Biochemist: Which surface of the target does the binder cover? The target is a DUF4926 domain-containing protein from Pseudomonadota: MVPGDQVVFARLDVAEALGIWRHATGEVIGIHEAADGLLALDVQFDGHELLRGYVSALFQRVAL

The starting binder is a nanobody: QLQLQESGPGLVKPSETLSLTCTVSGGSVSSIYYFWSWIRQPPGKGLEWIGHILSSVVTNYNPSLKNRVTISVDTSKNQFSLKLSSVTAADTAVYYCARTLGGDHVILSRGQGTLVTVSS

The predicted pose of the binder on its target:
Amino acid sequence: MVPGDQVVFARLDVAEALGIWRHATGEVIGIHEAADGLLALDVQFDGHELLRGYVSALFQRVAL
Amino acid sequence: QLQLQESGPGLVKPSETLSLTCTVSGGSVSSIYYFWSWIRQPPGKGLEWIGHILSSVVTNYNPSLKNRVTISVDTSKNQFSLKLSSVTAADTAVYYCARTLGGDHVILSRGQGTLVTVSS
Repeated sequence: MVPGDQVVFARLDVAEALGIWRHATGEVIGIHEAADGLLALDVQFDGHELLRGYVSALFQRVAL
Repeated sequence: QLQLQESGPGLVKPSETLSLTCTVSGGSVSSIYYFWSWIRQPPGKGLEWIGHILSSVVTNYNPSLKNRVTISVDTSKNQFSLKLSSVTAADTAVYYCARTLGGDHVILSRGQGTLVTVSS
């Protein structure tokens, strides 16, 4: 996973709770390593505030 | 259905340690998806994020409280806890435990809250 990657929510209940369409694609803006190798992402979905520091497991990379 | 319930003493003496426990049902405190957070609301003020823990190991704390705060998990009881040391009257607040998302602390679920008064 690198900045510029396109992602969708893997947890659709989380997408719904944030008011983001279940099939929307977002762009990875930043990647941060938490302790023990866990990754947190900054993700931009169109029309939404930047999601900052979200656990990478919440998302799935979209194949191009 | 996820539920969170705060427990602990409602009255704490100045200079002592405030200690609260949150019991989680309908989900696991060991989840890799969610932060388990403590938040407080002093009388007449807004919500203040105290800190959170992810996956029993990764902790982050509000910088203004960092030297006095410990958050920990007991996976066998599916609980997470707050210790806030050296309390003063300024620490009087309603304390909430919560399941949150991200570094911006979006609240997905919150307990009912428990009032903790710091008083002689």

Structural biologist: It covers a set of strands and the helices beside them. CDR1 lies against target Arg11, Ala57 and Leu58, CDR2 against Ala34, Ala35 and Val55, and CDR3 against Val14, Leu18 and the strand from Arg52 to Tyr54. Numbering is sequential along each chain and follows no antibody scheme. All structures and binding outcomes here are computed, not measured. Each variant is built on and compared with the baseline, the best design so far.

Biochemist: Tell me what changing the binder's tyrosine 33 to tryptophan and glycine 102 to threonine does to affinity.

Structural biologist: It lowers predicted affinity sharply. Tyr33 rests on target Arg11, Ala57 and Leu58, while Gly102 grazes target Arg52, Gly53 and Tyr54. With both enlarged, the binder cannot be placed reliably, and either substitution could be responsible.

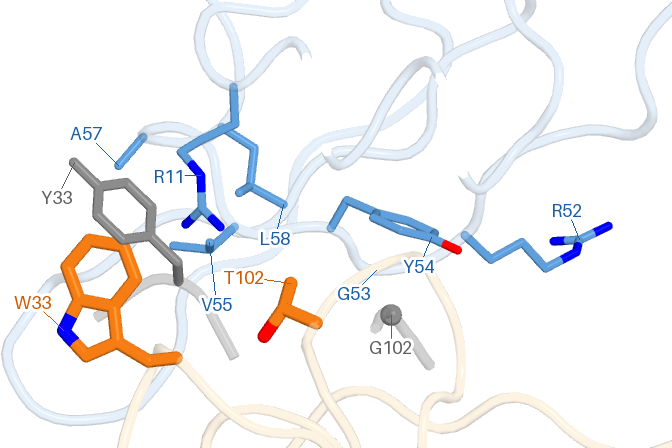
Tyrosine 33 to tryptophan and glycine 102 to threonine near target Arg11 and Tyr54, with old side chains gray, new ones orange and target residues blue. Each close-up shows one of several predicted models, with close polar atoms joined by dashes; the description keeps to bonds found in a majority of the models.

Biochemist: Does aspartate 104 to tyrosine hurt binding?

Structural biologist: Yes, it is predicted to hurt badly. Asp104 lies against target Tyr54 and hydrogen-bonds to it, whereas the variant finds no dependable position. A bulky ring may not fit where the short carboxylate does.

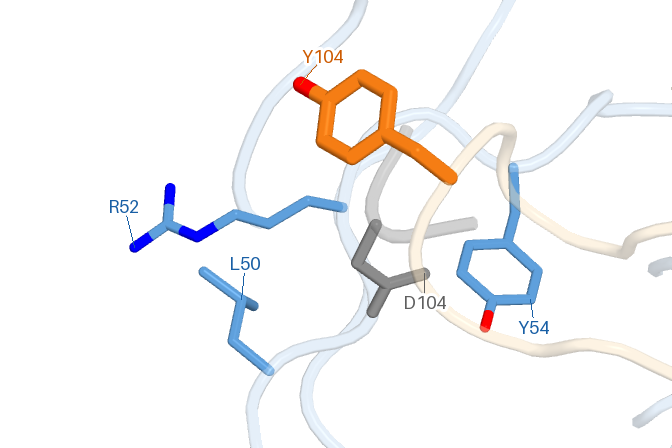
Aspartate 104 to tyrosine, overlaid on the baseline pose near target Arg52 and Tyr54.

Biochemist: Would a variant with valine 58 to threonine and histidine 105 to glycine bind more weakly or more strongly?

Structural biologist: Probably neither; the predictions are roughly equal, so the baseline stays. Val58 contacts target Ala34 and Ala35, and the similarly shaped threonine keeps Ala35. Position 105 has no consistent partner either way, though binder Asp104 gains a backbone hydrogen bond with target Arg52.

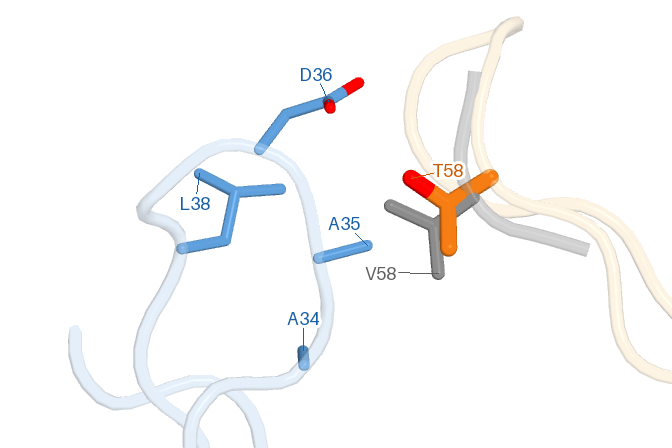
Valine 58 to threonine beside target Ala34 and Ala35.

Biochemist: Classify tyrosine 33 to isoleucine with aspartate 104 to serine: enhancing, neutral or detrimental?

Structural biologist: Strongly detrimental to predicted affinity. The ring against target Arg11, Ala57 and Leu58 goes, along with the carboxylate bonded to target Tyr54. No trustworthy arrangement emerges to show which loss matters more.

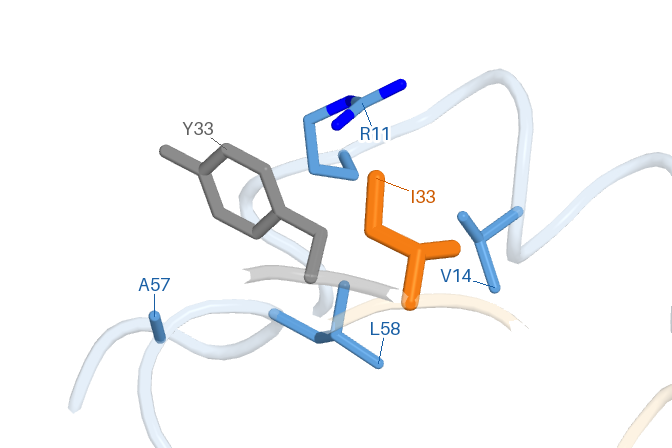
Tyrosine 33 to isoleucine near target Arg11, Ala57 and Leu58.

Biochemist: What does glycine 102 to asparagine do to affinity?

Structural biologist: It greatly lowers computed affinity. Gly102 only brushes the target's Arg52 to Tyr54 strand, yet replacing it leaves the docking uncertain. There may be no room for a side chain, or the loop may need backbone angles that favor glycine.

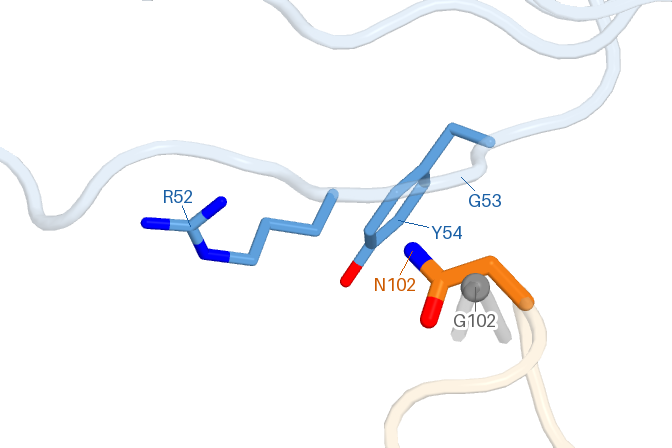
Glycine 102 to asparagine, overlaid on the baseline pose beside target Arg52, Gly53 and Tyr54.

Biochemist: Does glycine 103 to arginine with valine 106 to proline hurt binding?

Structural biologist: Yes, severely, in the prediction. Gly103 hydrogen-bonds backbone to backbone with target Arg52 and Gly53, and Val106 leans on target Leu18; the variant has no clear placement. Arginine might be repelled by target Arg52, or proline might distort the loop.

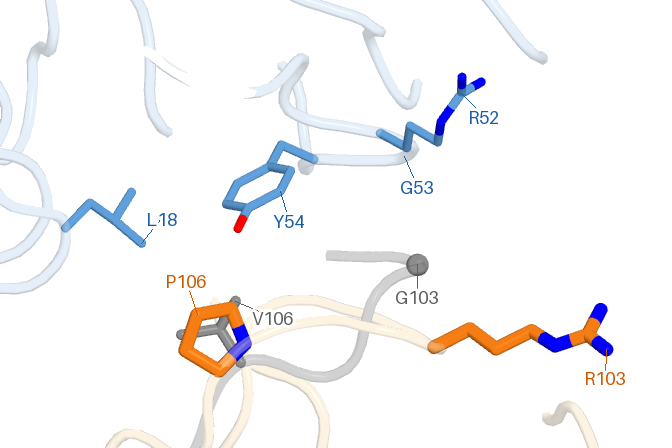
Glycine 103 to arginine and valine 106 to proline, overlaid on the baseline pose near target Leu18 and Arg52.

Biochemist: Would glycine 102 to tyrosine make binding weaker or stronger?

Structural biologist: Much weaker, the prediction suggests. Glycine's light contact with the target strand gives way to an unresolved complex. As with asparagine, I infer a need for glycine's small size or flexibility.

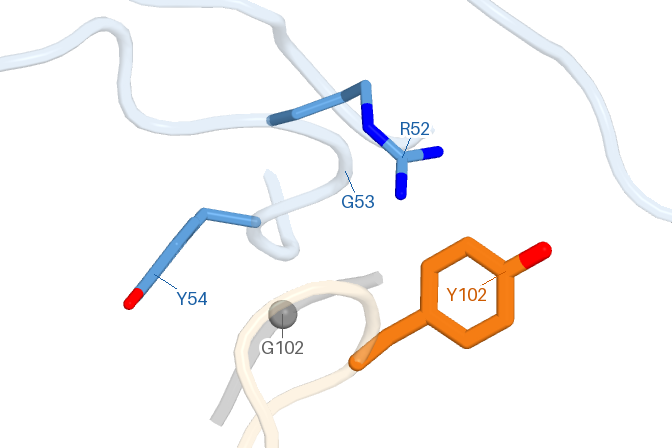
Glycine 102 to tyrosine near target Arg52, Gly53 and Tyr54.

Biochemist: How would you classify leucine 101 to tyrosine with glycine 103 to tryptophan?

Structural biologist: Highly detrimental to modelled affinity. Leu101 sits in a hydrophobic patch of target Val14, Leu18 and Tyr54, and Gly103 pairs with the target backbone. The new rings may crowd these sites, but the variant's position is too uncertain to blame either.

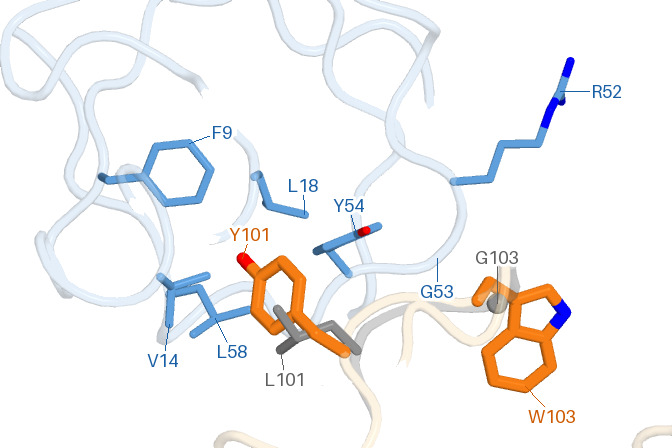
Leucine 101 to tyrosine and glycine 103 to tryptophan, overlaid on the baseline pose near target Val14, Leu18 and Tyr54.

Biochemist: Tell me what valine 57 to glycine with valine 58 to isoleucine does to affinity.

Structural biologist: It lowers expected affinity. Binder Val57 skims target Asp36, and Val58 meets target Ala34 and Ala35. The variant yields no reliable contacts, so a looser or more crowded CDR2 is only a guess.

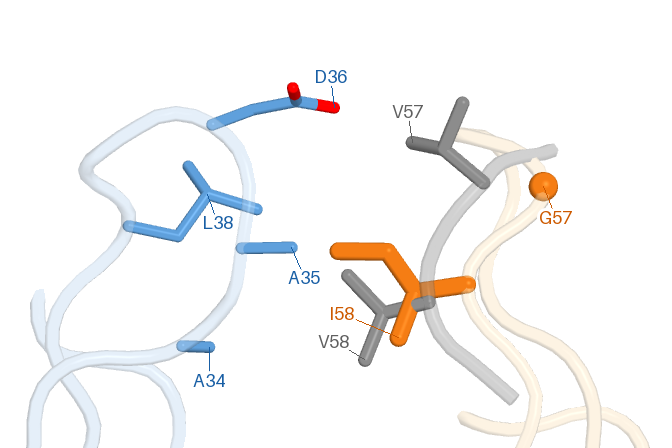
Valine 57 to glycine and valine 58 to isoleucine near target Ala34, Ala35 and Asp36.

Biochemist: Does tyrosine 33 to aspartate hurt binding?

Structural biologist: Yes, predicted binding weakens, and the starting design is still the baseline. Aspartate could in principle pair with target Arg11, but no convincing complex forms. A short, charged side chain probably covers target Ala57 and Leu58 less well than the ring does.

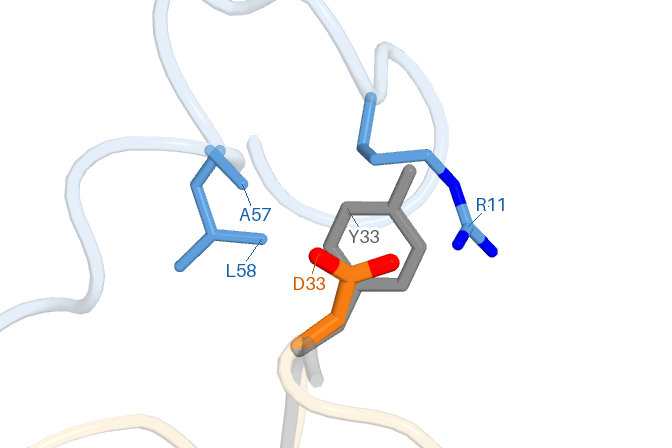
Tyrosine 33 to aspartate, overlaid on the baseline pose near target Arg11, Ala57 and Leu58.

Biochemist: Would the glycine 103 to phenylalanine variant bind more weakly or more strongly?

Structural biologist: Much more strongly, by prediction, and it becomes the baseline. Glycine offers only backbone hydrogen bonds, to target Arg52 and Gly53. Phe103 keeps the Arg52 bond and packs against target His32, Ala40, Arg52 and Gly53. Burying that surface under a nonpolar ring apparently outweighs losing the Gly53 bond and binder Asp104's hydrogen bond to target Tyr54.

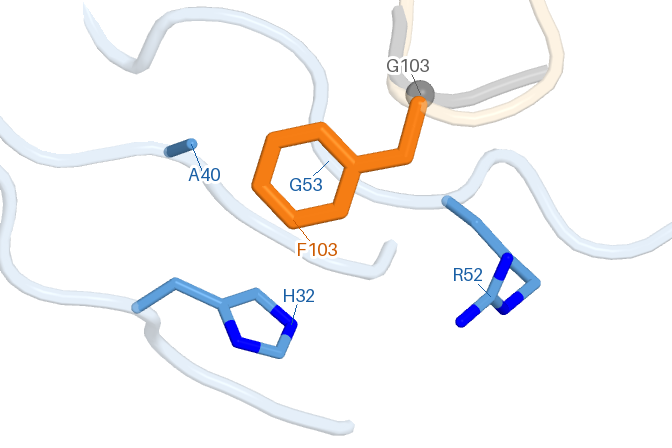
Glycine 103 to phenylalanine with target His32, Ala40, Arg52 and Gly53.

Biochemist: Is isoleucine 32 to serine with tyrosine 33 to leucine enhancing, neutral or detrimental?

Structural biologist: Enhancing for computed affinity, so both enter the baseline. Ile32 rests on target Ala57, whereas Ser32 only grazes target Val55, and binder Leu101 loses its packing on target Val14. Leu33 keeps tyrosine's partners, target Arg11, Ala57 and Leu58. Leucine may fit them better, but the contacts don't explain the gain.

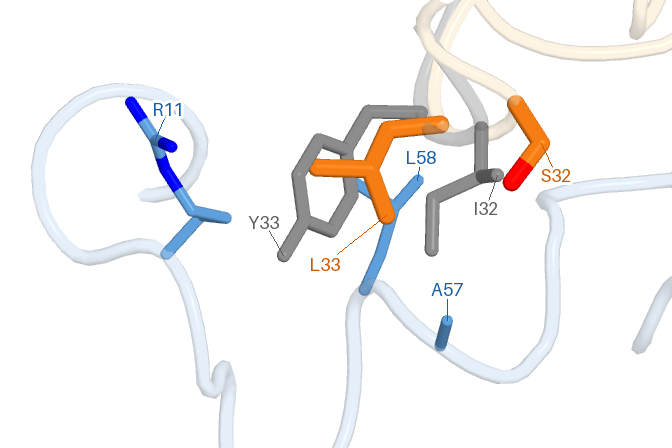
Isoleucine 32 to serine and tyrosine 33 to leucine near target Arg11, Ala57 and Leu58.

Biochemist: What does tyrosine 34 to alanine with phenylalanine 103 to tyrosine do to affinity?

Structural biologist: It lowers predicted affinity steeply. Binder Ala34 loses tyrosine's light contacts with target Arg11, Val14 and Leu58, and Leu33 comes off that arginine. Tyr103 keeps the backbone bond and the packing on target Arg52 and Gly53, but leaves His32 and Ala40, perhaps because its hydroxyl is awkward to bury. Binder Asp104 and Val106 regain target Tyr54 and Leu18 respectively, without making up the difference. Either substitution could carry the cost.

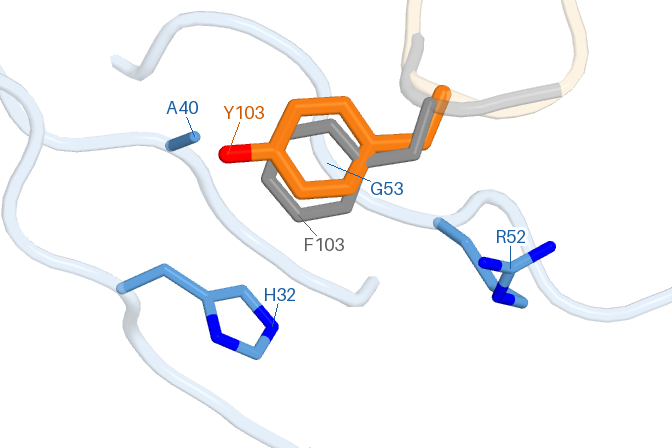
Phenylalanine 103 to tyrosine with target His32, Ala40, Arg52 and Gly53.

Biochemist: Does serine 32 to isoleucine with valine 58 to threonine hurt binding?

Structural biologist: No, it is predicted to help, and this becomes the baseline. Where serine skims target Val55, the restored Ile32 settles on target Leu38. Thr58 keeps valine's contact with target Ala35, and binder Leu54 gains target Ala34. Isoleucine's hydrophobic contact is a plausible cause, since Thr58 appears in an earlier neutral pair, but neither substitution is isolated.

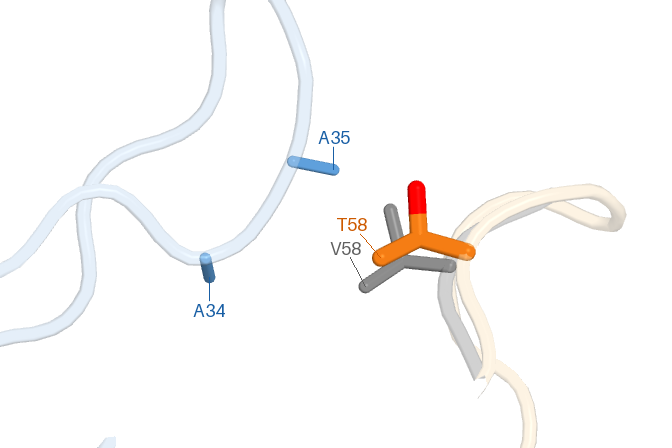
Valine 58 to threonine next to target Ala34 and Ala35.

Biochemist: Would leucine 33 to tyrosine with valine 106 to proline make binding weaker or stronger?

Structural biologist: Far weaker, as modelled. Tyr33 keeps leucine's partners, while Pro106 grazes target Tyr54 and loses valine's faint contact with target Leu18. Binder Ile32 and Leu54 both leave target Leu38, although Ile32 gains target Ala57, and binder Tyr34 hydrogen-bonds to target Arg11 and meets Val14. Uncovering Leu38 or stiffening CDR3 might explain the drop.

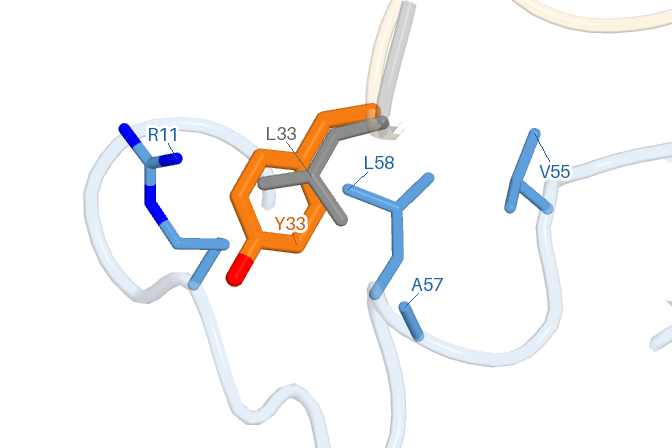
Leucine 33 to tyrosine near target Arg11, Ala57 and Leu58.

Biochemist: Classify the effect of glycine 102 to tyrosine with aspartate 104 to asparagine.

Structural biologist: Very detrimental to predicted affinity. In the baseline, Gly102 brushes the target strand and Asp104 lies against target Arg52; the variant has no settled binding mode. Tyr102 is damaging alone in the starting design, so it may suffice here, leaving asparagine's effect unknown.

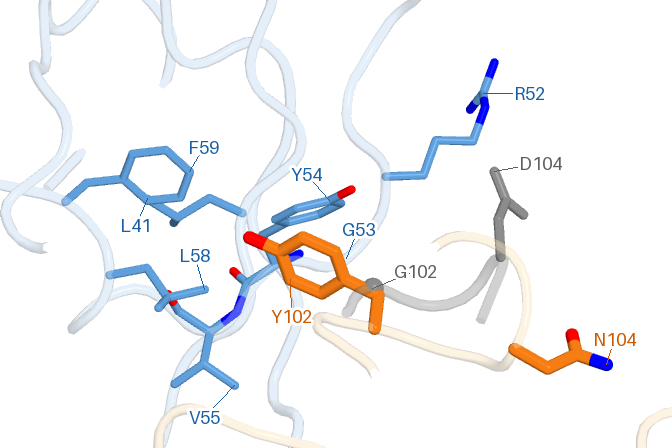
Glycine 102 to tyrosine and aspartate 104 to asparagine, overlaid on the baseline pose near target Arg52, Gly53 and Tyr54.

Biochemist: Tell me what glycine 102 to alanine with phenylalanine 103 to aspartate does to affinity.

Structural biologist: It cuts expected affinity heavily. Alanine adds a methyl beside the target strand, and aspartate puts a charge in place of the ring covering target His32 and Ala40. Either could be why the binder no longer docks convincingly.

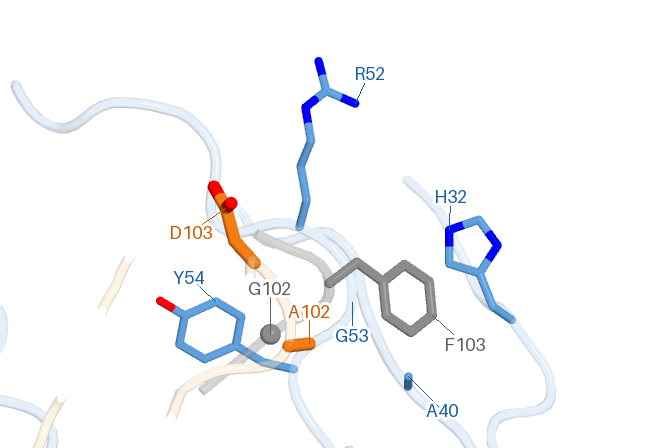
Glycine 102 to alanine and phenylalanine 103 to aspartate, overlaid on the baseline pose near target His32, Ala40 and Gly53.

Biochemist: Does leucine 33 to glutamine hurt binding?

Structural biologist: Yes, it weakens predicted binding. Gln33 still contacts target Ala57 and Leu58 and adds a hydrogen bond to the Ala57 backbone, but loses Arg11. Binder Ile32, Phe35 and Leu101 gain target Ala57, Val55 and Leu58 respectively. Stripping water from a polar amide may cost more than these contacts return.

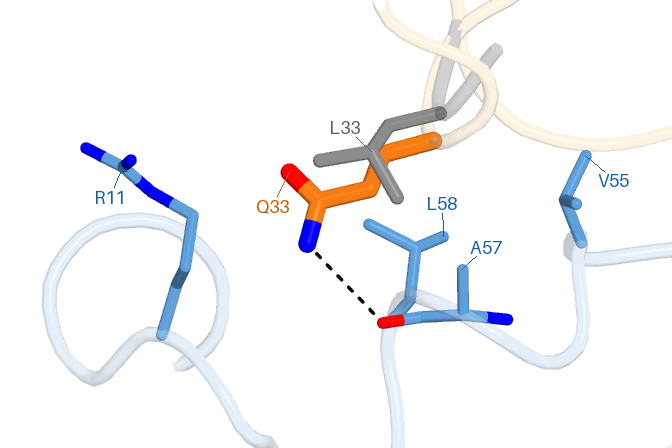
Leucine 33 to glutamine near target Arg11, Ala57 and Leu58.

Biochemist: Which design comes out best overall?

Structural biologist: The one carrying tyrosine 33 to leucine, valine 58 to threonine and glycine 103 to phenylalanine. Its interface is modelled confidently, and it is predicted to bind far better than the start: QLQLQESGPGLVKPSETLSLTCTVSGGSVSSILYFWSWIRQPPGKGLEWIGHILSSVTTNYNPSLKNRVTISVDTSKNQFSLKLSSVTAADTAVYYCARTLGFDHVILSRGQGTLVTVSS

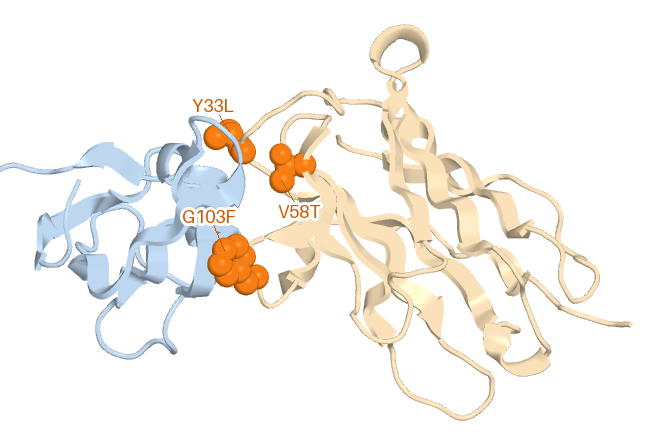
The final complex, with the target pale blue, the binder pale orange and side chains that differ from the start as orange spheres.

Biochemist: So what does this target want from a binder?

Structural biologist: The predictions favor nonpolar packing around a backbone hydrogen bond to target Arg52. The clearest gain is phenylalanine at binder position 103, which makes that bond while reaching target His32 and Ala40. Beside it, they favor keeping Gly102, Asp104 against target Arg52, and Leu101 on target Val14, Leu18 and Tyr54.

In CDR1, they favor aliphatic side chains, with Ile32 on target Leu38 and Leu33 on target Arg11, Ala57 and Leu58. In CDR2, Leu54 covers target Ala34, Leu38 and Val55, and a small branched residue at 58 meets target Ala35.

They argue against replacing Gly102, putting aspartate or glutamine at 33, or putting tyrosine at 104. Proline at 106 and charged or larger aromatic residues at 103 also fare poorly, though they appear only alongside other substitutions, so those warnings are less certain.